Engineer: The target is a DUF551 domain-containing protein from Alphaproteobacteria: MDRYPIATAPKDGLAIIVSHPDVGAFVMCWNPTATNHLFAPGQTGMWEAPDRSMTWKEGEDGPTEWSHLPA

The starting antibody Fv, numbered sequentially along each chain, is: VH: QVQLVQSGAEVKKPGSSVKVSCKASGYTFSSHPISWVRQAPGQGLEWMGRIDPGDGTTNYAQKFQGRVTITADKSTSTAYMELSSLRSEDTAVYYCARETDIFDRWGLLLYWGQGTTVTVSS VL: QSVLTQPPSASGTPGQRVTISCSGSSSNIGGNGVNWYQQLPGTAPKLLIFDNRERARGVPDRFSGSKSGTSASLAISGLQSEDEADYYCAAVDDSLDTVVFGGGIKLTVL

The predicted pose of the binder on its target:
Amino acid sequence: MDRYPIATAPKDGLAIIVSHPDVGAFVMCWNPTATNHLFAPGQTGMWEAPDRSMTWKEGEDGPTEWSHLPA
Amino acid sequence: QVQLVQSGAEVKKPGSSVKVSCKASGYTFSSHPISWVRQAPGQGLEWMGRIDPGDGTTNYAQKFQGRVTITADKSTSTAYMELSSLRSEDTAVYYCARETDIFDRWGLLLYWGQGTTVTVSS
Amino acid sequence: QSVLTQPPSASGTPGQRVTISCSGSSSNIGGNGVNWYQQLPGTAPKLLIFDNRERARGVPDRFSGSKSGTSASLAISGLQSEDEADYYCAAVDDSLDTVVFGGGIKLTVL
């Protein structure tokens, strides 16, 4: 499975796999209006699970790579 | 790579103090709190406290309030834990651990130091 | 003692499923995500499960976590000898404003 830098990830709502080498890999979509006042004050836009159960902010602990969902 | 490297083992007498260091690398030190966790021989993990290196804010578990001081030096990317008035029951392995604040949570300890053994004996 | 309650030990044989429990309160497990740490002998703890059920990097899918009310569970299916370790549950406690741990459970693989 080819992995790409997170900077090239589609932020159009397409479900993709996002990953960080120390955290793991998760299926997420970009939600451009998501906020988190506790963990990401002043930040708008986050990676979000399709069921909206969790978000993952950009930054040092954020995803570093992405890949397409398996076909 | 996030790395936390702790100072070496210490042997202390009752009534003295110990100061353990935790040198951080591979990330922006001021942006992520560091917790201290200890483990007495044959016992479980015990959270002692944390520091936010950005503003120096600390939280201590009630058990250690008054005896523990946690500090951070941004210029050397090093956190310190000092425990005073040592007793034999303070014999333990002391860990530093860096928090990661993913998925709407604080207090998630992803990165751990190797541990520092402190032995308190007379 | 520990704020979160775990049984002190559990055991199983290779290939079995073992469930490890963790009991808390509304101020910790009831309102916050549960994390699980594995500690192999002589090593620092390692994050195993976070936010109730999410596996950390490199954790096999035979490890699974769940939460119901103020209790959490870690299940290990297909038990292997390398799973012999101490396991700790952890959560933030909103009343104490601290991280709290369970007392730990020693898993023996027979």

Analyst: Every structure here is predicted, and every binding outcome is inferred from those models rather than measured.

Engineer: What happens with VH S31N and VH W106V?

Analyst: Predicted binding is essentially unchanged, so the starting design remains the baseline. VH position 31, in CDR-H1, only grazes target E60 either way. In CDR-H3, valine rests against target F39 as tryptophan does. Hydrogen bonds from VH T100 to target D61 and from the VH F103 backbone to target T55 disappear without evident cost.

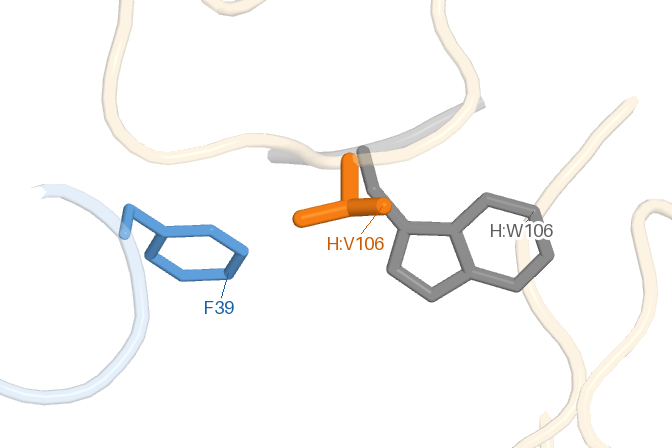
VH W106V is shown beside target F39, with the old side chain gray, the new one orange and the target blue. These views use one predicted model apiece and draw its polar contacts as dashes; the description keeps to bonds found in a majority of the models.

Engineer: And VH D104I with VL R53Q?

Analyst: That is a predicted loss. In the baseline, VH D104 of CDR-H3 hydrogen-bonds to target N36 and T55 and touches F39, while VL R53 has no consistent partner. The variant cannot be placed reliably. Isoleucine's inability to make those side-chain bonds is a plausible cause, though neither substitution is isolated.

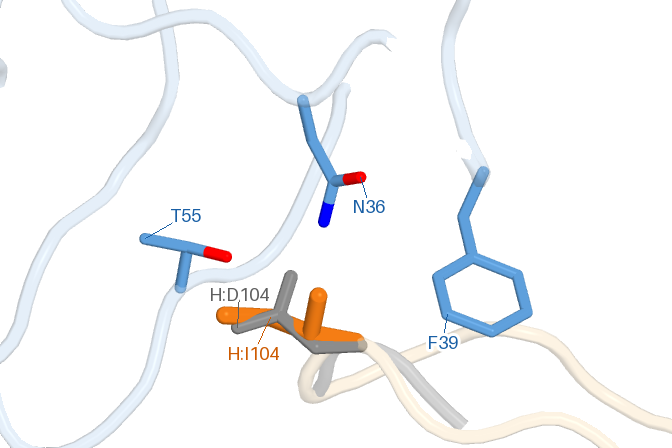
VH D104I is shown with target N36, F39 and T55.

Engineer: What about VH R98N alone?

Analyst: Predicted binding is reduced. VH R98, at the base of CDR-H3, forms a salt bridge with target D61. The variant has no dependable pose, but a short, neutral asparagine presumably lacks both the reach and the charge for that pairing.

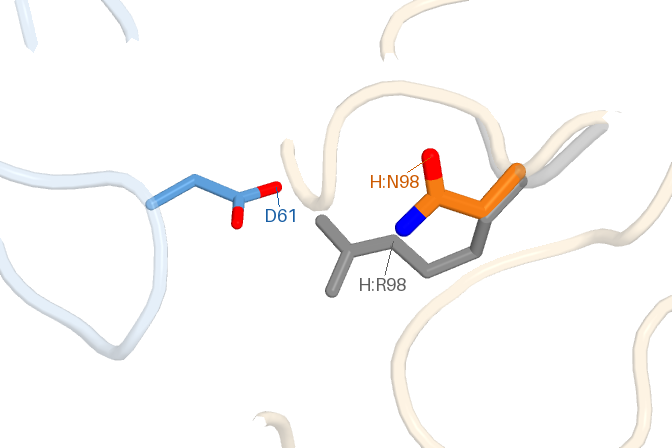
VH R98N is overlaid on the baseline pose beside target D61.

Engineer: How do VH D101M and VH Y111T fare?

Analyst: The pair is predicted to be harmful. Both sit in CDR-H3: VH D101 touches target F39 and forms a salt bridge with K57, while VH Y111 lies against target D22 and hydrogen-bonds to it. Methionine removes the charge and threonine is much shorter than tyrosine. Either could matter, and the new contacts are uncertain.

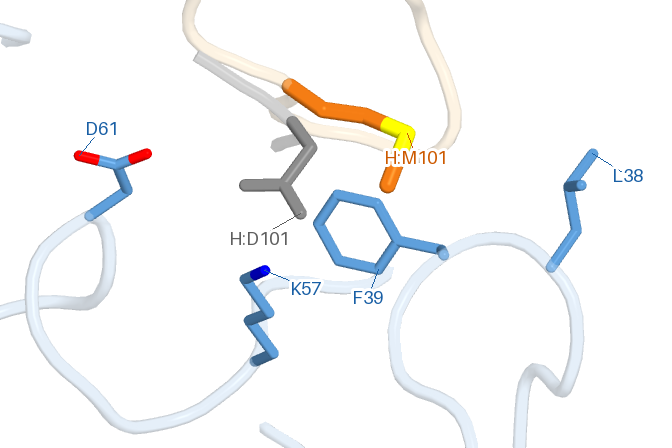
VH D101M appears with target L38, F39, K57 and D61.

Engineer: What do VL F50Y and VL E54Y do?

Analyst: They leave predicted binding about the same. Framework residue VL F50 contacts target V23 and F26; tyrosine keeps the F26 contact and hydrogen-bonds to the V23 backbone. In CDR-L2, VL Y54 retains target F26 and also reaches M54. Losses elsewhere, including VH F103's contacts with target M28 and T55, may offset these additions. Neither substitution is kept.

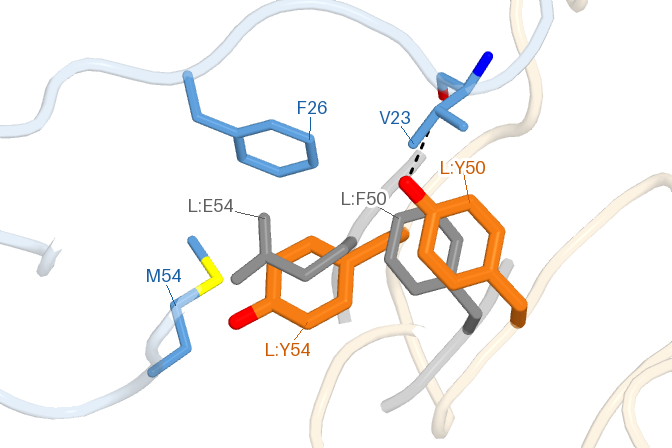
VL F50Y and E54Y are shown with target V23, F26 and M54.

Engineer: And VH I102L with VL A56G?

Analyst: The predicted effect is neutral, and the baseline stays. In CDR-H3, leucine meets target V23, W56 and D61 just as isoleucine does, consistent with their similar size and hydrophobicity. VL position 56, in CDR-L2, only brushes target V23 before and after.

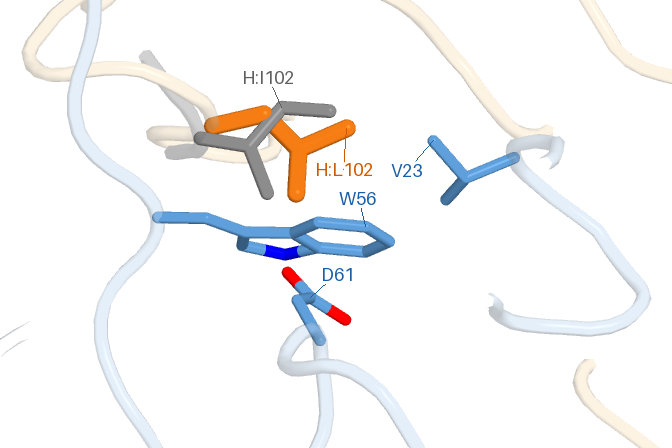
VH I102L is shown among target V23, W56 and D61.

Engineer: What about VH I102R with VL F50Y?

Analyst: Predicted binding is reduced, and the model settles on no trustworthy arrangement. Arginine puts a long, charged side chain where isoleucine nestles against hydrophobic target V23 and W56. Since VL F50Y is tolerated alongside VL E54Y, arginine is the likelier cause, despite the nearby acidic target D61.

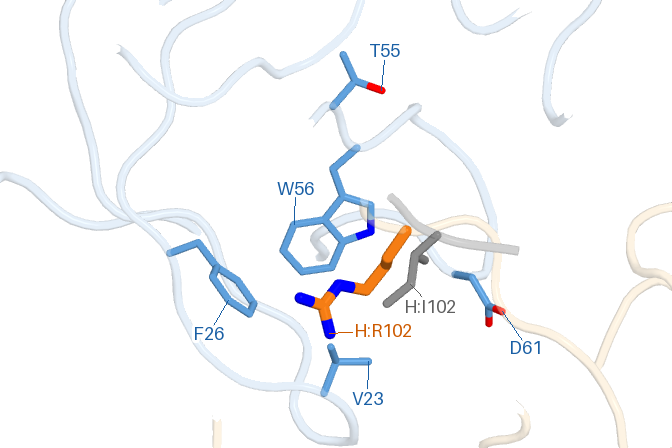
VH I102R appears with target V23, F26, T55, W56 and D61.

Engineer: How does the design with VH D101E and VL A56P compare?

Analyst: It gives a predicted gain and becomes the baseline. Glutamate keeps the contact with target F39 and the salt bridge to K57, while in this model avoiding aspartate's close approach to the like-charged target D61. That residue also trades its hydrogen bond with VH T100 for one with VH H32. Proline only skims target D22 and V23, but may stiffen CDR-L2. Either substitution could be responsible.

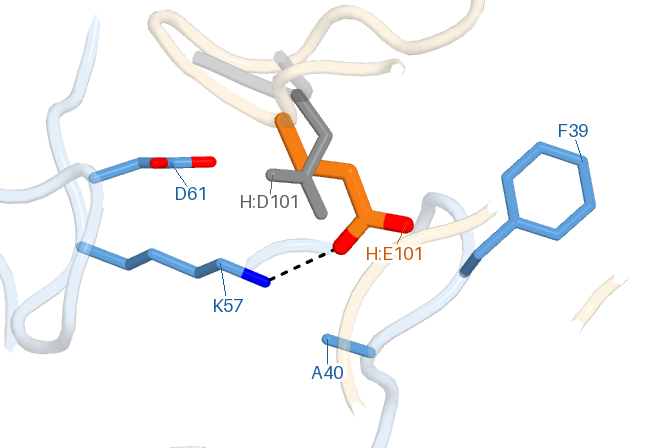
VH D101E is shown with target F39, A40, K57 and D61.

Engineer: From that baseline, what does VH H32S do?

Analyst: It causes a large predicted loss. This CDR-H1 histidine hydrogen-bonds to target E60 and D61. The variant's placement is unresolved, but serine is probably too short to span those acidic neighbours.

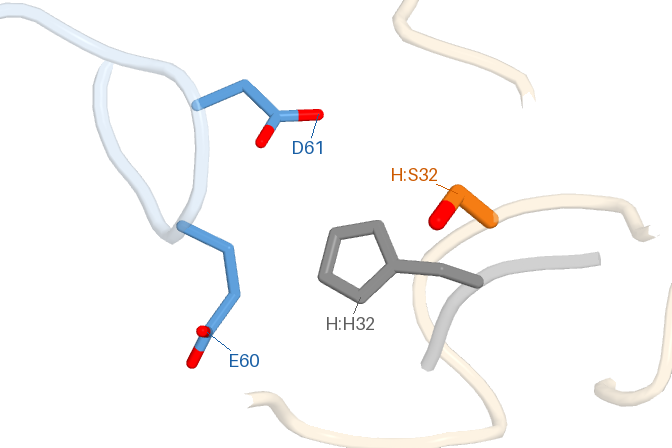
VH H32S is shown beside target E60 and D61.

Engineer: And VH H32S together with VH D104N?

Analyst: The predicted effect is again strongly negative, with no reliable pose. Baseline VH D104 hydrogen-bonds to both the backbone and side chain of target T55. Asparagine might manage something similar, but because VH H32S alone is so damaging, this design says little about it.

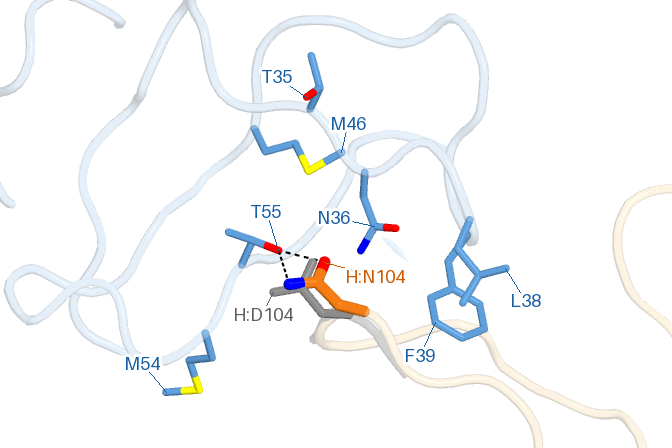
VH D104N appears amid target residues including N36, F39 and T55.

Engineer: What comes of VH R98H with VL F50M?

Analyst: Predicted binding is sharply reduced. Histidine is shorter than arginine and mostly uncharged, so it probably cannot sustain the salt bridge to target D61, echoing VH R98N. Methionine also removes the ring lying against target V23 and F26. The new geometry is uncertain, and so is each substitution's share.

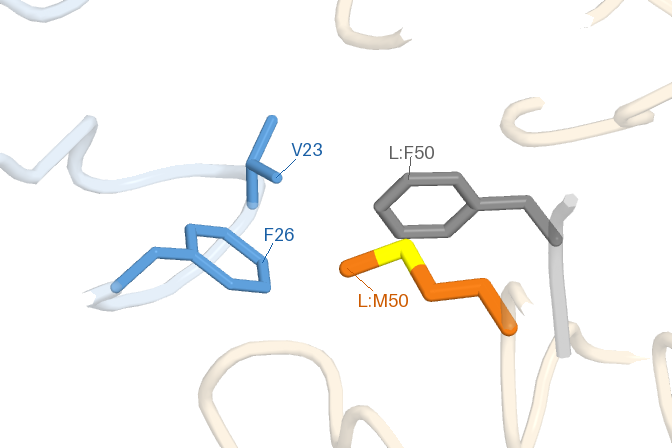
VL F50M is shown with target V23 and F26.

Engineer: How about VH W106A and VL D51S?

Analyst: They are predicted to be harmful. Alanine hardly reaches target F39, which tryptophan leans against, and VH D104 loses a hydrogen bond to target T55. VL position 51, in CDR-L2, stays at the fringe of target M54. Given valine's earlier tolerance, VH position 106 may need some hydrophobic bulk, although the VL substitution could contribute.

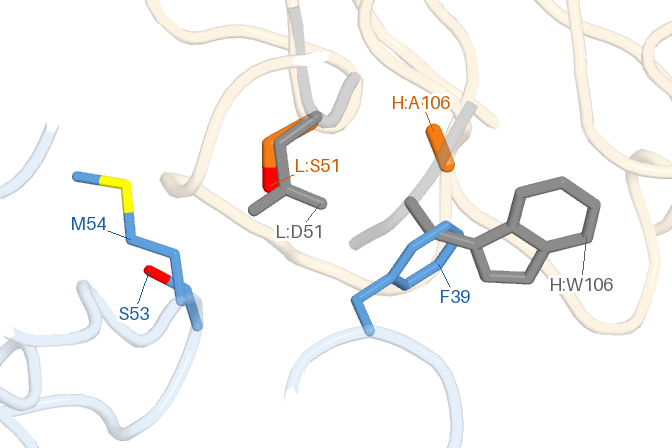
VH W106A and VL D51S are shown near target F39, S53 and M54, with the old binder overlaid on the new pose.

Engineer: What happens with VH R98I and VL R57K?

Analyst: The predicted loss is large, and no convincing complex emerges. Isoleucine cannot form the salt bridge to target D61, fitting the other replacements of VH R98. In CDR-L2, VL R57 hydrogen-bonds to the backbone at target P21 and V23. Lysine keeps its charge but has a different shape, and its own effect is unknown.

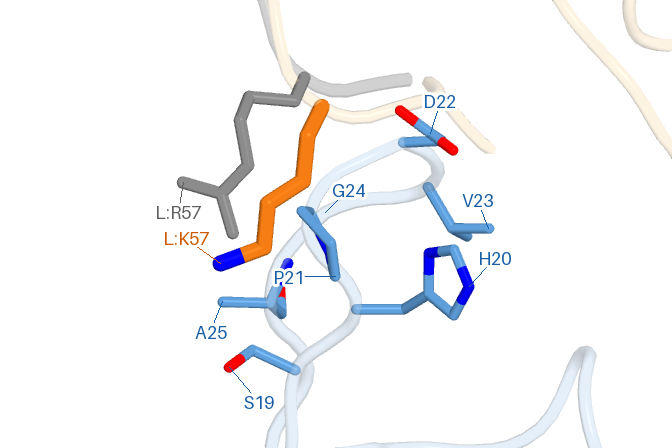
VL R57K is overlaid on the baseline pose beside target residues S19 through A25.

Engineer: And VH D104S with VL F50V?

Analyst: These are predicted to be harmless, but bring no gain and are not kept. Serine hydrogen-bonds to target T55, as aspartate does, and to N36, suggesting that this position needs hydrogen bonding more than charge. Valine retains target V23 but lets go of F26. Elsewhere, VH E101 loses its salt bridge to target K57, while VL R57 gains one to target E65.

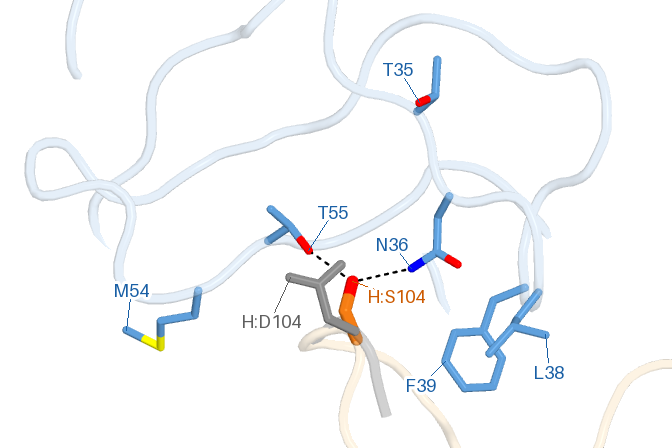
VH D104S appears amid target residues including N36, F39 and T55.

Engineer: What about VL F50L with VL E54N?

Analyst: Predicted binding is improved, and both join the baseline. Leucine keeps target V23 and gives up F26, while asparagine stays against F26, where a neutral amide may suit the ring better than a carboxylate. VH T100 regains its hydrogen bond to target D61 and VH F103 picks up target V23 while losing M28. VH E101's salt bridge to target K57 also goes. These mixed changes do not clearly explain the gain.

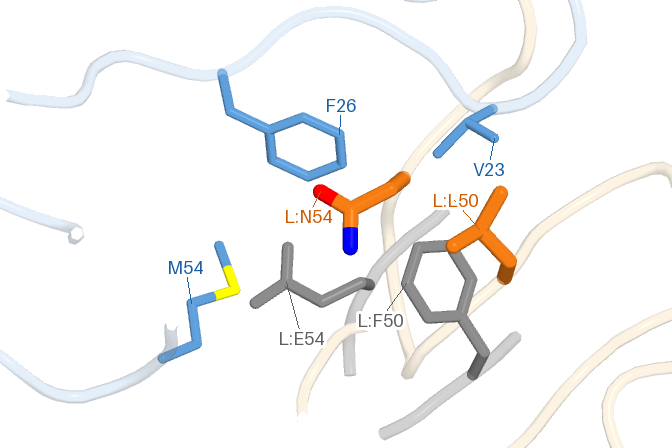
VL F50L and E54N are shown with target V23, F26 and M54.

Engineer: What does VH T100F do?

Analyst: The predicted effect is positive, so it is carried forward. This CDR-H3 threonine offers a hydrogen bond to target D61, whereas phenylalanine fits against target H20, V23 and D61. VH E101 recovers its salt bridge to target K57 and adds a backbone hydrogen bond to D61. VH I102 and F103 give up target V23, and F103 also leaves target W56. The ring's broader contact and the accompanying rearrangement apparently outweigh those losses.

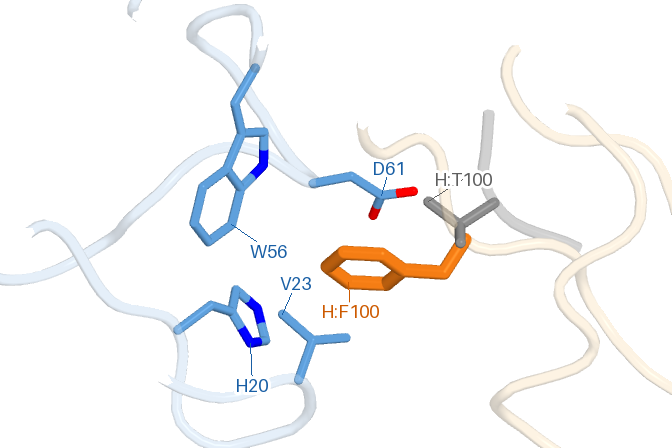
VH T100F is shown with target H20, V23, W56 and D61.

Engineer: Which design is best overall?

Analyst: The one carrying VH T100F and D101E with VL F50L, E54N and A56P. Its predicted binding is greatly improved over the start, and its interface is modelled with confidence.

Its sequence is: VH: QVQLVQSGAEVKKPGSSVKVSCKASGYTFSSHPISWVRQAPGQGLEWMGRIDPGDGTTNYAQKFQGRVTITADKSTSTAYMELSSLRSEDTAVYYCAREFEIFDRWGLLLYWGQGTTVTVSS VL: QSVLTQPPSASGTPGQRVTISCSGSSSNIGGNGVNWYQQLPGTAPKLLILDNRNRPRGVPDRFSGSKSGTSASLAISGLQSEDEADYYCAAVDDSLDTVVFGGGIKLTVL

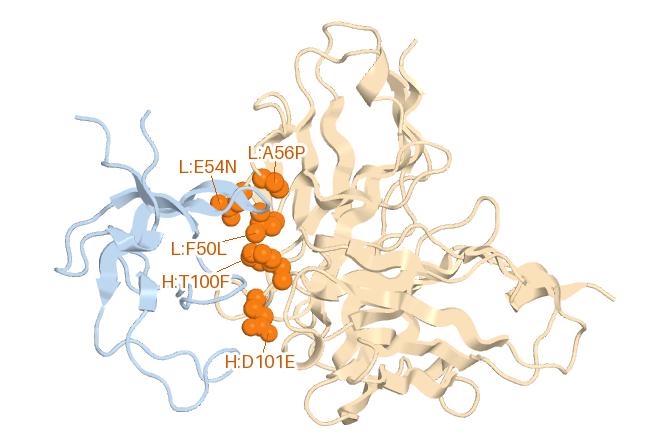
The whole final complex is shown with the target pale blue, the binder pale orange and side chains that differ from the start as orange spheres.

Engineer: So what does this target want from a binder?

Analyst: The predictions favor charged and polar partners for the target's acidic loop at E60 and D61: arginine at VH 98 for the salt bridge, and histidine at VH 32 for hydrogen bonds. Single substitutions support both, and VH T28 also bonds to target E60.

They also favor a hydrophobic CDR-H3 core. Phenylalanine at VH 100 covers target H20 and V23, isoleucine or leucine at VH 102 meets target W56, and VH F103 lies against target F26, M28 and M54. Around that core, the models suggest an acid at VH 101 facing target K57, though that salt bridge comes and goes, and glutamate ends up near target D61 again. VH 104 suits a small hydrogen-bonding residue for target N36 and T55, while VH Y111 engages target D22.

On VL, the favored combination puts L50 and P56 against target V23, N54 against target F26, and R57 in a salt bridge with target E65, though their separate contributions are unresolved.

The predictions argue most clearly against replacing VH R98 or shortening VH H32. More tentatively, since the evidence comes from paired substitutions, they disfavor arginine at VH 102, a hydrophobic residue at VH 104, alanine at VH 106, and removing the VH 101 acid together with VH Y111.